The target is a DUF5655 domain-containing protein from Desulfobacterales.

Target sequence: MPLYEYIDQFQKALERLLDFGLTESFDFKQEIRPGKQAAINAEVFLINETILYIRAYITAKYKISLLSYAFQYQNKNGKLIFRYDNATHKPPLGFKEHKHLGNGEIIEASSPEPKHLIDEIIESFC

Starting binder sequence: NVIPESELSFLIMFAAKQLGDEGLEELLRDNRREVRRLVERARRRLGLGKSKRAFAYFLMLDPEIREEFKREVRELARRLRRR

Predicted complex (target, then binder):
């Protein structure tokens, strides 16, 4: 999949929140870089007093892969609901890709497809 | 002042999950005009006809609006199932 197609797909997944009437504000930024690389940053404030933060650094040199990412969902007071990321953890987890849960637990989890990430957020409204 | 199809889709999903009624989501999707009318009436009763906010906003804001909406959807479902 071309880099621009992936970014468009990611943006459209996030835009479902806007289209459903669930956002107070929606900010999506992308920066295309040399060598089939890009950065994505998004900040979405939701009507249930929660916030979605997206940060991803993407390469399409071989195939689409997320070199680094953080998908963080929290309430407005800063309390984490969940976060998916691949940041180096101290102490080590035994796996690179992980999900932080609201109760402080960390589990092994690959980065979700954008559609499934948004489905998880929509589920939290229900 | 037409409720967008995407907003209606969310409200159907929300109602089905809130009520825990198996088959309700499909029933409501098959009767979108009835659901639209229900939401339009709810907005009018609450004095929201001029508001630019999605109805979902008011459902998140006010538990009483949420509970009334659930009651109205339950009643609608009963009527649709009797047909």
């Amino acid at each position: 999949m071309p880099l621009y197609e992936y970014i468009d797909q990611f943006q459209k997944a996030l835009e479902r929140l806007l289209d459903f009437g669930l956002t107070e504000s929606f900010d999506f930024k992308q920066e295309i870089r040399p060598g089939k690389q890009a950065a994505i940053n998004a900040e979405v404030f939701l009507i249930n007093e929660t916030i979605l933060y997206i940060r991803a650094y993407i390469t399409a040199k071989y195939k689409i892969s997320l070199l680094s990412y953080a998908f963080q969902y929290q309430n407005k007071n800063g309390k984490l609901i969940f976060r998916y990321d691949n940041a180096t953890h101290k102490p080590p987890l035994g796996f690179k890709e992980h999900k932080h849960l609201g109760n402080g637990e960390i589990i092994e989890a690959s980065s979700p497809e954008p559609k499934h990430l948004i489905d998880e957020i929509i589920e939290s409204f229900c | 002042n037409v409720i967008p199809e995407s907003e209606l889709s969310f409200l159907i999903m929300f109602a089905a999950k809130q009520l825990g009624d198996e088959g309700l989501e499909e029933l409501l999707r098959d009767n979108r005009r009835e659901v639209r009318r229900l939401v339009e009436r709810a907005r009018r009763r609450l004095g929201l006809g001029k508001s630019k906010r999605a109805f979902a906003y008011f459902l998140m804001l006010d538990p009483e609006i949420r509970e009334e909406f659930k009651r109205e959807v339950r009643e609608l479902a009963r009527r649709l199932r009797r047909r």

All structures and binding outcomes described here are computed predictions, not measurements.

## Round 1: position 56

The alanine 56 to leucine variant shows far poorer predicted binding than the starting design. Binder Ala56, in helix 4, only grazes target Gly21, Leu22 and Ile47, and with leucine the complex cannot be placed reliably. The gap beside these target loops is probably too narrow for a larger side chain.

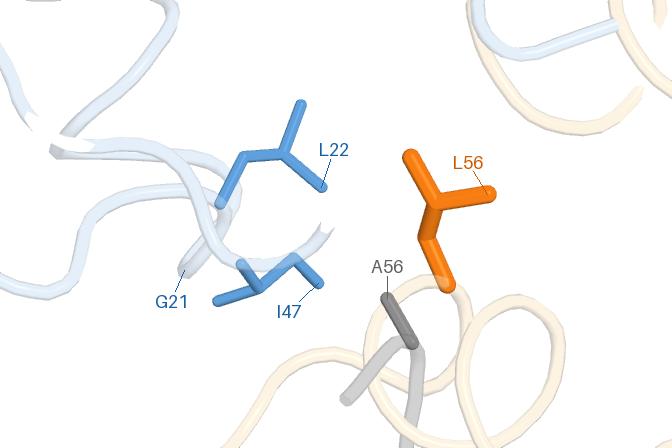
Binder alanine 56 to leucine beside target Gly21, Leu22 and Ile47, with the old side chain in gray, the new one in orange and target residues in blue. Here and below, any dashes link polar atoms that lie close in one sampled model; the description keeps to bonds found in a majority of the models.

## Round 2: position 7

For glutamate 7 to glutamine, the prediction is that binding is up. In binder helix 1, Glu7 makes only marginal contact with target Asp19, Phe20 and Gly21, whereas Gln7 rests against Phe20 and Gly21. Removing a negative charge near target Asp19 may let the side chain settle closer. Although binder Met60 loses contact with target Asn48, this variant becomes the running best.

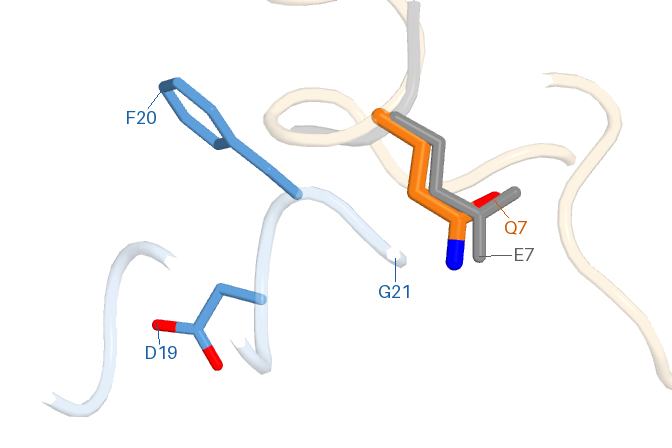
Binder glutamate 7 to glutamine beside target Asp19, Phe20 and Gly21.

## Round 3: position 10

The phenylalanine 10 to threonine variant is expected to bind the target far worse than the running best. Binder Phe10, in helix 1, sits in a hydrophobic patch formed by target Phe20, Leu22, Ile122 and Phe125. Threonine yields no dependable binding arrangement, probably because a short, polar side chain leaves the patch unfilled.

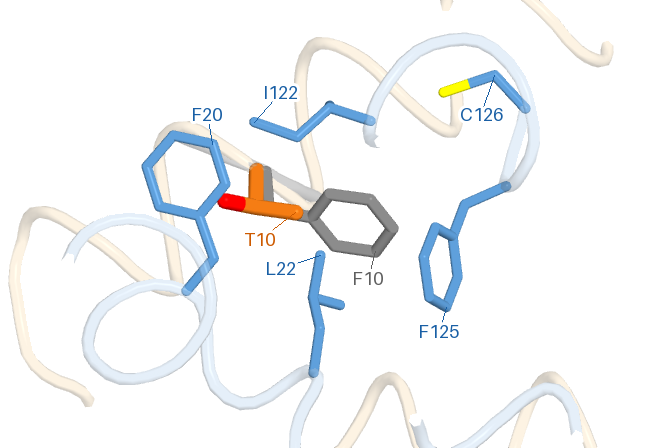
Binder phenylalanine 10 to threonine, laid onto the earlier pose, with target Phe20, Leu22, Ile122 and Phe125.

## Round 4: position 13

Modelling indicates that methionine 13 to tryptophan greatly weakens the interface. Binder Met13, in helix 1, lies against target Phe20, while Trp13 meets target Asp119 and Ile122 instead. Binder Ser6 also loses its hydrogen bond to the target Asp19 backbone and its packing with Asp19 and Phe20. The bulky indole appears to shift helix 1 away from these contacts.

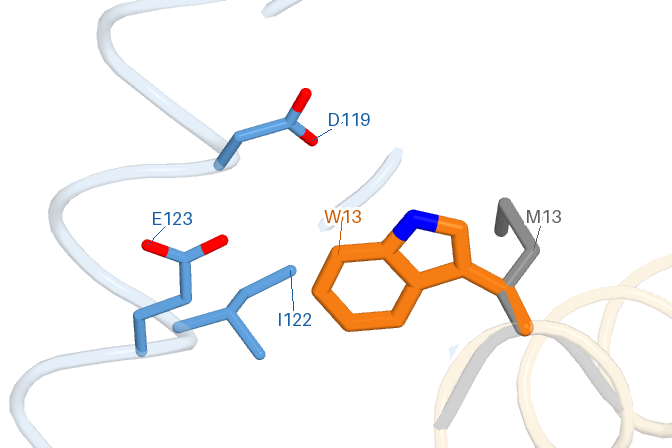
Binder methionine 13 to tryptophan, with the old binder laid onto the new pose, beside target Asp119, Ile122 and Glu123.

## Round 5: position 17

With lysine 17 to valine, predicted binding stays about level. Binder Lys17, in helix 1, forms a salt bridge with target Glu123 and touches Cys126; valine keeps only the Cys126 contact. Binder Met13 meanwhile moves from target Phe20 to Ile122 and Cys126. Either the salt bridge contributes little or the repacking offsets its loss, and the running best keeps lysine.

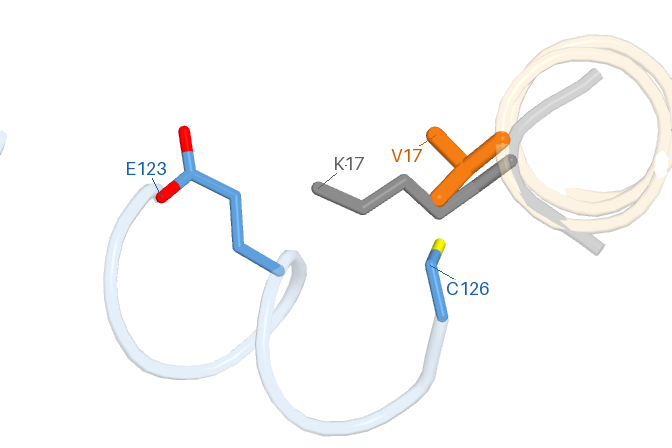
Binder lysine 17 to valine beside target Glu123 and Cys126.

## Round 6: position 53

The arginine 53 to tyrosine variant shows poorer predicted binding. From a binder loop, Arg53 forms a salt bridge with Glu24 on a target strand. Tyrosine makes no persistent contact with the target, which suggests that the position depends on a positive charge able to reach the carboxylate.

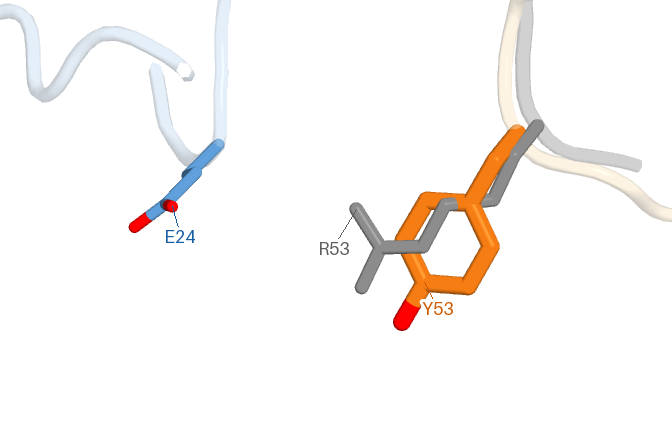
Binder arginine 53 to tyrosine near target Glu24.

## Round 7: position 10

For phenylalanine 10 to glutamate, computed binding is sharply down. The binder ring that covers target Phe20, Leu22, Ile122 and Phe125 is gone, and the model finds no convincing complex. Burying a carboxylate among nonpolar side chains is costly, which probably compounds the loss of aromatic packing.

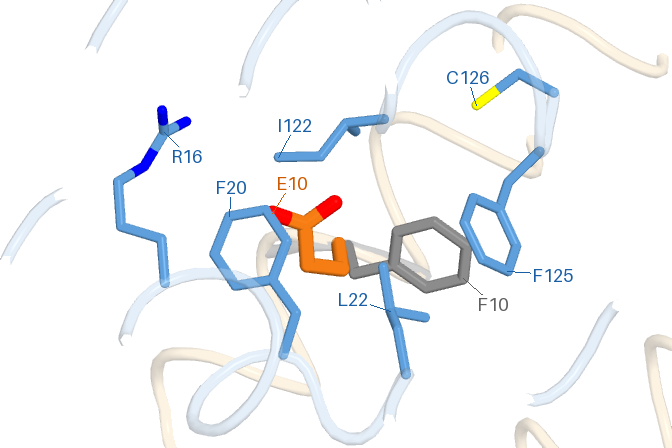
Binder phenylalanine 10 to glutamate, laid onto the earlier pose, with target Arg16, Phe20, Leu22, Ile122 and Phe125.

## Round 8: position 57

The tyrosine 57 to glutamate variant is predicted to bind the target far worse. Binder Tyr57, in helix 4, leans on target Ile47. Glutamate retains that contact, but the salt bridge between binder Arg53 and target Glu24 disappears. The new acid may compete for the arginine, and it offers the isoleucine less nonpolar surface than a ring does.

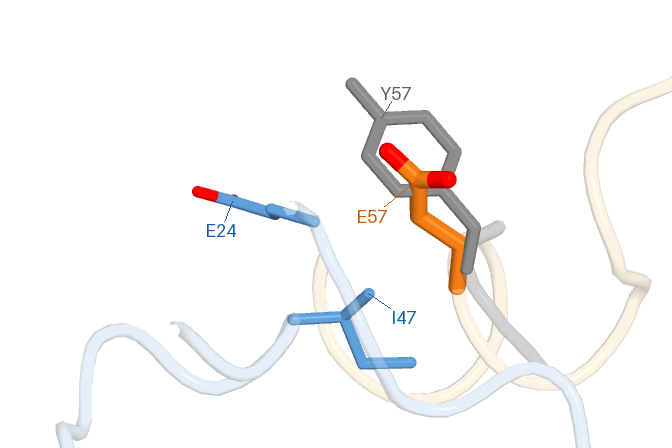
Binder tyrosine 57 to glutamate beside target Glu24 and Ile47.

## Round 9: position 10

The model indicates that phenylalanine 10 to tyrosine weakens the interface. Like phenylalanine, binder Tyr10 contacts target Phe20, Leu22, Ile122 and Phe125, so the contacts alone do not explain the decline. The ring seems sufficient to preserve the arrangement, while the added hydroxyl may be poorly accommodated in nonpolar surroundings.

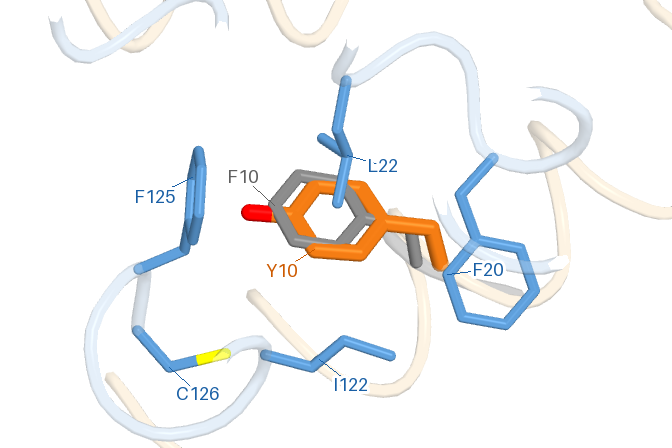
Binder phenylalanine 10 to tyrosine among target Phe20, Leu22, Ile122 and Phe125.

## Round 10: position 54

With alanine 54 to arginine, predicted binding falls steeply. Ala54, in a binder loop, sits against target Gly21. Arginine keeps this contact and adds hydrogen bonds to the backbone of target Gly21 and Thr23, but binder Arg53 loses its salt bridge with target Glu24. A second long, positive side chain may displace its neighbour, at a cost the new bonds do not repay.

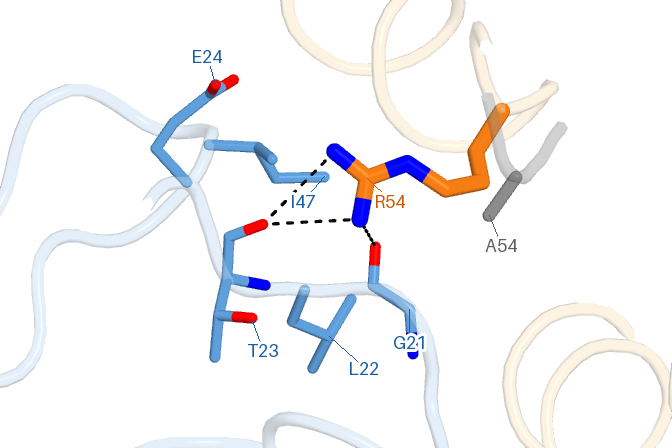
Binder alanine 54 to arginine beside target Gly21, Thr23 and Glu24.

## Round 11: position 10

The phenylalanine 10 to methionine variant shows far poorer computed binding. Methionine is hydrophobic, yet the binder takes up no reliable position once its ring is removed from target Phe20, Leu22, Ile122 and Phe125. Taken with threonine, glutamate and tyrosine, this suggests that the patch needs a flat, rigid aromatic group as well as nonpolar character.

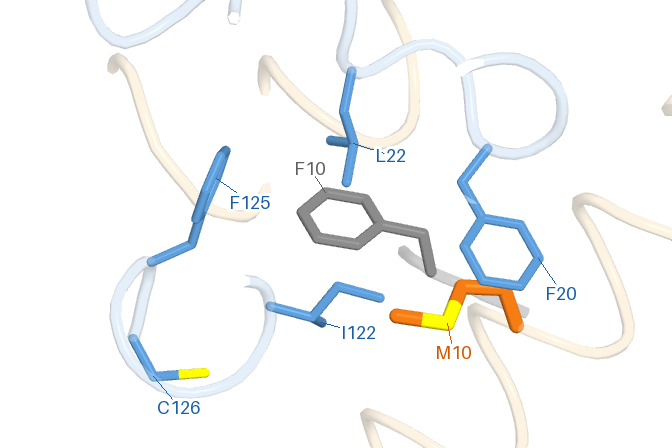
Binder phenylalanine 10 to methionine among target Phe20, Leu22, Ile122 and Phe125.

## Round 12: position 54

For alanine 54 to serine, the prediction is that binding is up. Binder Ser54 preserves the contact with target Gly21 and adds a hydrogen bond to its backbone. Unlike arginine, serine leaves the bridge from binder Arg53 to target Glu24 in place, probably because it is small and uncharged. This variant, carrying Gln7 and Ser54, becomes the running best.

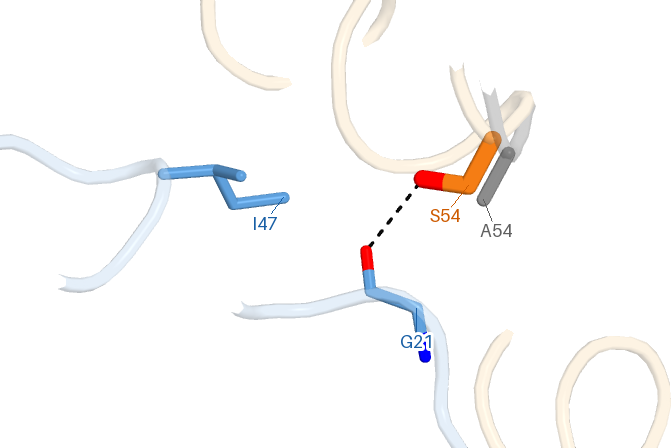
Binder alanine 54 to serine beside target Gly21 and Ile47.

## Round 13: position 9

The serine 9 to glutamate variant is expected to bind about as well as the running best. Binder Ser9, in helix 1, has no lasting contact with the target, while the longer glutamate reaches target Phe20. An acidic side chain probably gains little from touching this ring, and the mutation is not carried forward.

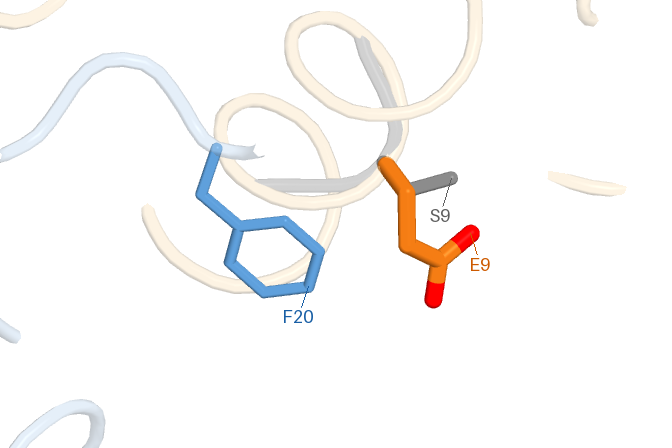
Binder serine 9 to glutamate near target Phe20.

## Round 14: position 53

Modelling indicates that arginine 53 to leucine weakens the interface. The salt bridge to target Glu24 is lost, and binder Leu53 finds no stable partner on the target. With tyrosine and leucine faring alike, the missing charge pair is the simplest explanation.

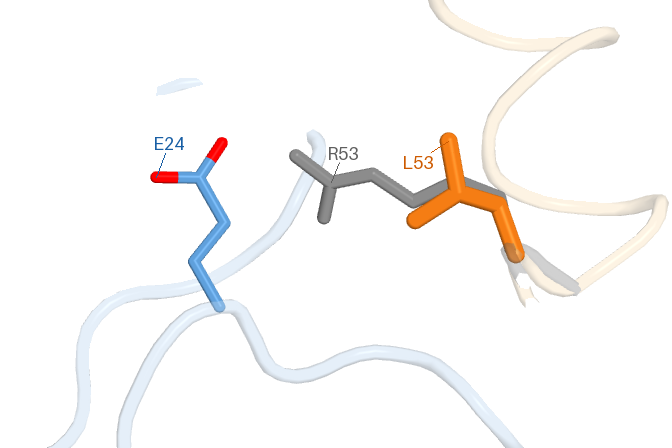
Binder arginine 53 to leucine near target Glu24.

## Round 15: position 57

With tyrosine 57 to glutamate, now in the Ser54 background, predicted binding drops sharply. Binder Glu57 still touches target Ile47, but it lies close to the like-charged target Glu24, and binder Arg53 again loses its salt bridge. An acid here appears to disrupt the charge pairing in either background.

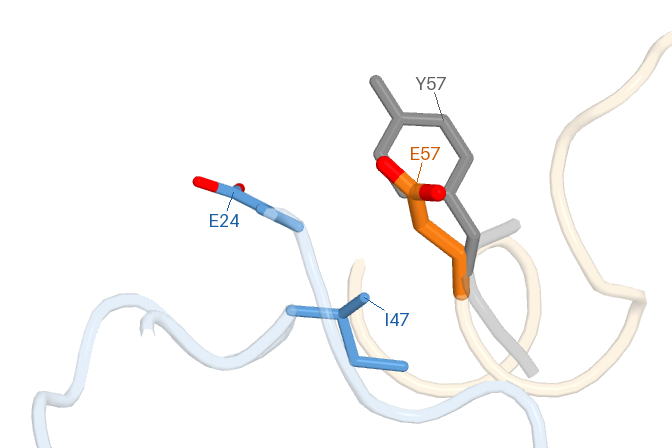
Binder tyrosine 57 to glutamate beside target Glu24 and Ile47.

## Round 16: position 13

The methionine 13 to proline variant shows poorer predicted binding. Binder Pro13 gives up methionine's contact with target Phe20 and makes no consistent replacement. Binder Ser9 gains contact with Phe20, but binder Ser6 no longer meets that ring and binder Gln7 leaves target Gly21. Proline lacks a backbone amide hydrogen and may distort helix 1, in addition to removing nonpolar reach.

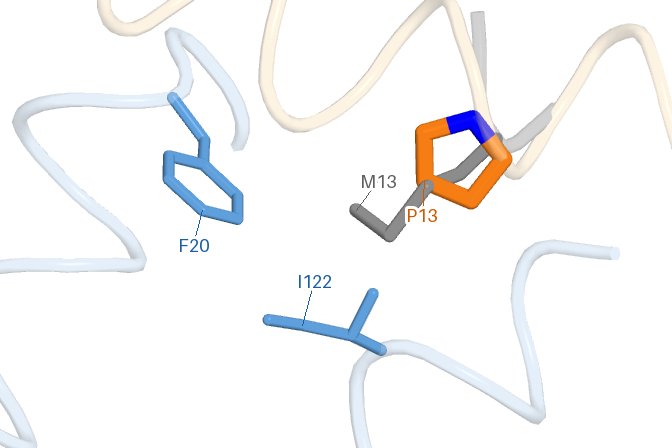
Binder methionine 13 to proline near target Phe20 and Ile122.

## Round 17: position 13

For methionine 13 to lysine, computed binding is down. Binder Lys13 touches target Cys126 in place of Phe20. Tryptophan, proline and lysine all forfeit the Phe20 contact, although methionine itself moves off that ring in round 5 without a net penalty. A flexible, uncharged side chain suited to the wider hydrophobic patch may therefore matter more than any one partner.

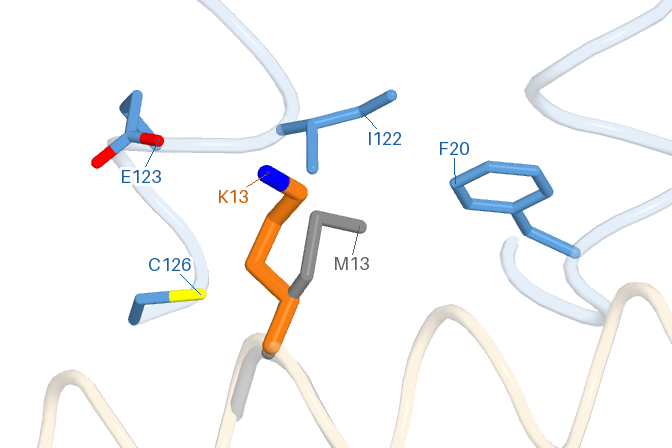
Binder methionine 13 to lysine among target Phe20, Ile122, Glu123 and Cys126.

## Round 18: position 17

The lysine 17 to arginine variant is predicted to bind the target about the same. Binder Arg17 reproduces both the salt bridge with target Glu123 and the contact with target Cys126. Valine is also neutral, so the position appears tolerant, and the running best keeps lysine.

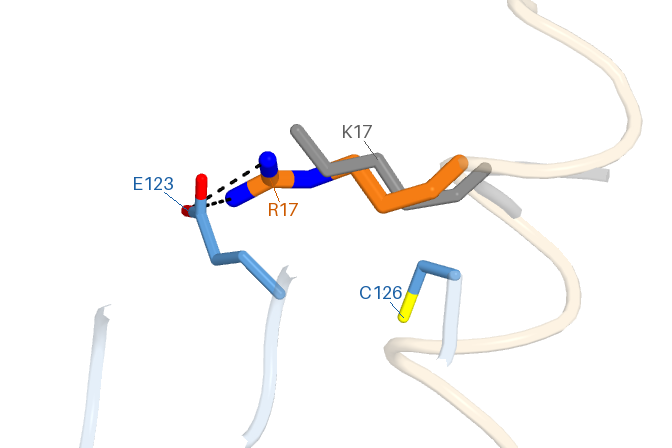
Binder lysine 17 to arginine beside target Glu123 and Cys126.

## Final design and target preferences

The best design overall carries glutamate 7 to glutamine and alanine 54 to serine. Its interface is modelled with confidence, and its predicted binding is far better than that of the starting design.

Final binder sequence: NVIPESQLSFLIMFAAKQLGDEGLEELLRDNRREVRRLVERARRRLGLGKSKRSFAYFLMLDPEIREEFKREVRELARRLRRR

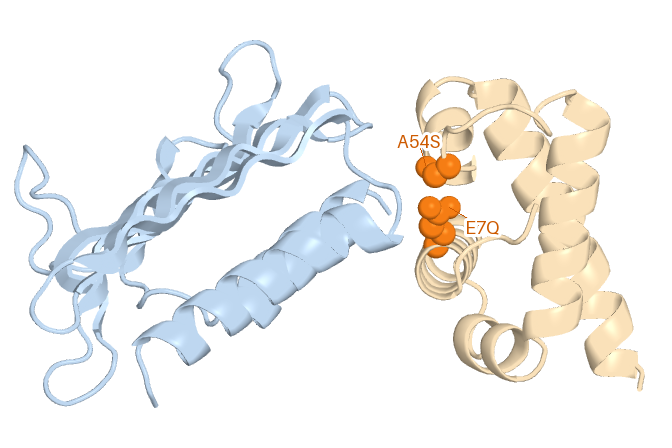
The final complex, with the target in pale blue, the binder in pale orange and the side chains at mutated positions 7 and 54 as orange spheres.

The predictions favor an interface anchored by binder Phe10 in the patch formed by target Phe20, Leu22, Ile122 and Phe125. Even tyrosine is inferior there, and the nonaromatic replacements are far worse. Flexible, nonpolar methionine is preferred at neighbouring position 13, whereas binder positions 9 and 17 tolerate the changes tested.

Around target Gly21, the predictions favor neutral glutamine at binder position 7, a small hydrogen-bonding serine at 54 and compact alanine at 56. They also favor binder Arg53 paired with target Glu24, and binder Tyr57 against target Ile47.

The remaining contacts are not tested by mutation. Binder Ser6 and Gln18 hydrogen-bond to the backbone of target Asp19 and Cys126, respectively. Binder Phe14 covers target Phe125 and Cys126, and binder Met60 meets target Ile47, Asn48 and Phe125.

The changes the predictions disfavor are added bulk at binder positions 13, 54 and 56, proline or lysine at 13, loss of the positive charge at 53, and an acid at 57 near target Glu24. A new contact is not expected to help when it displaces an established interaction such as the Glu24 salt bridge.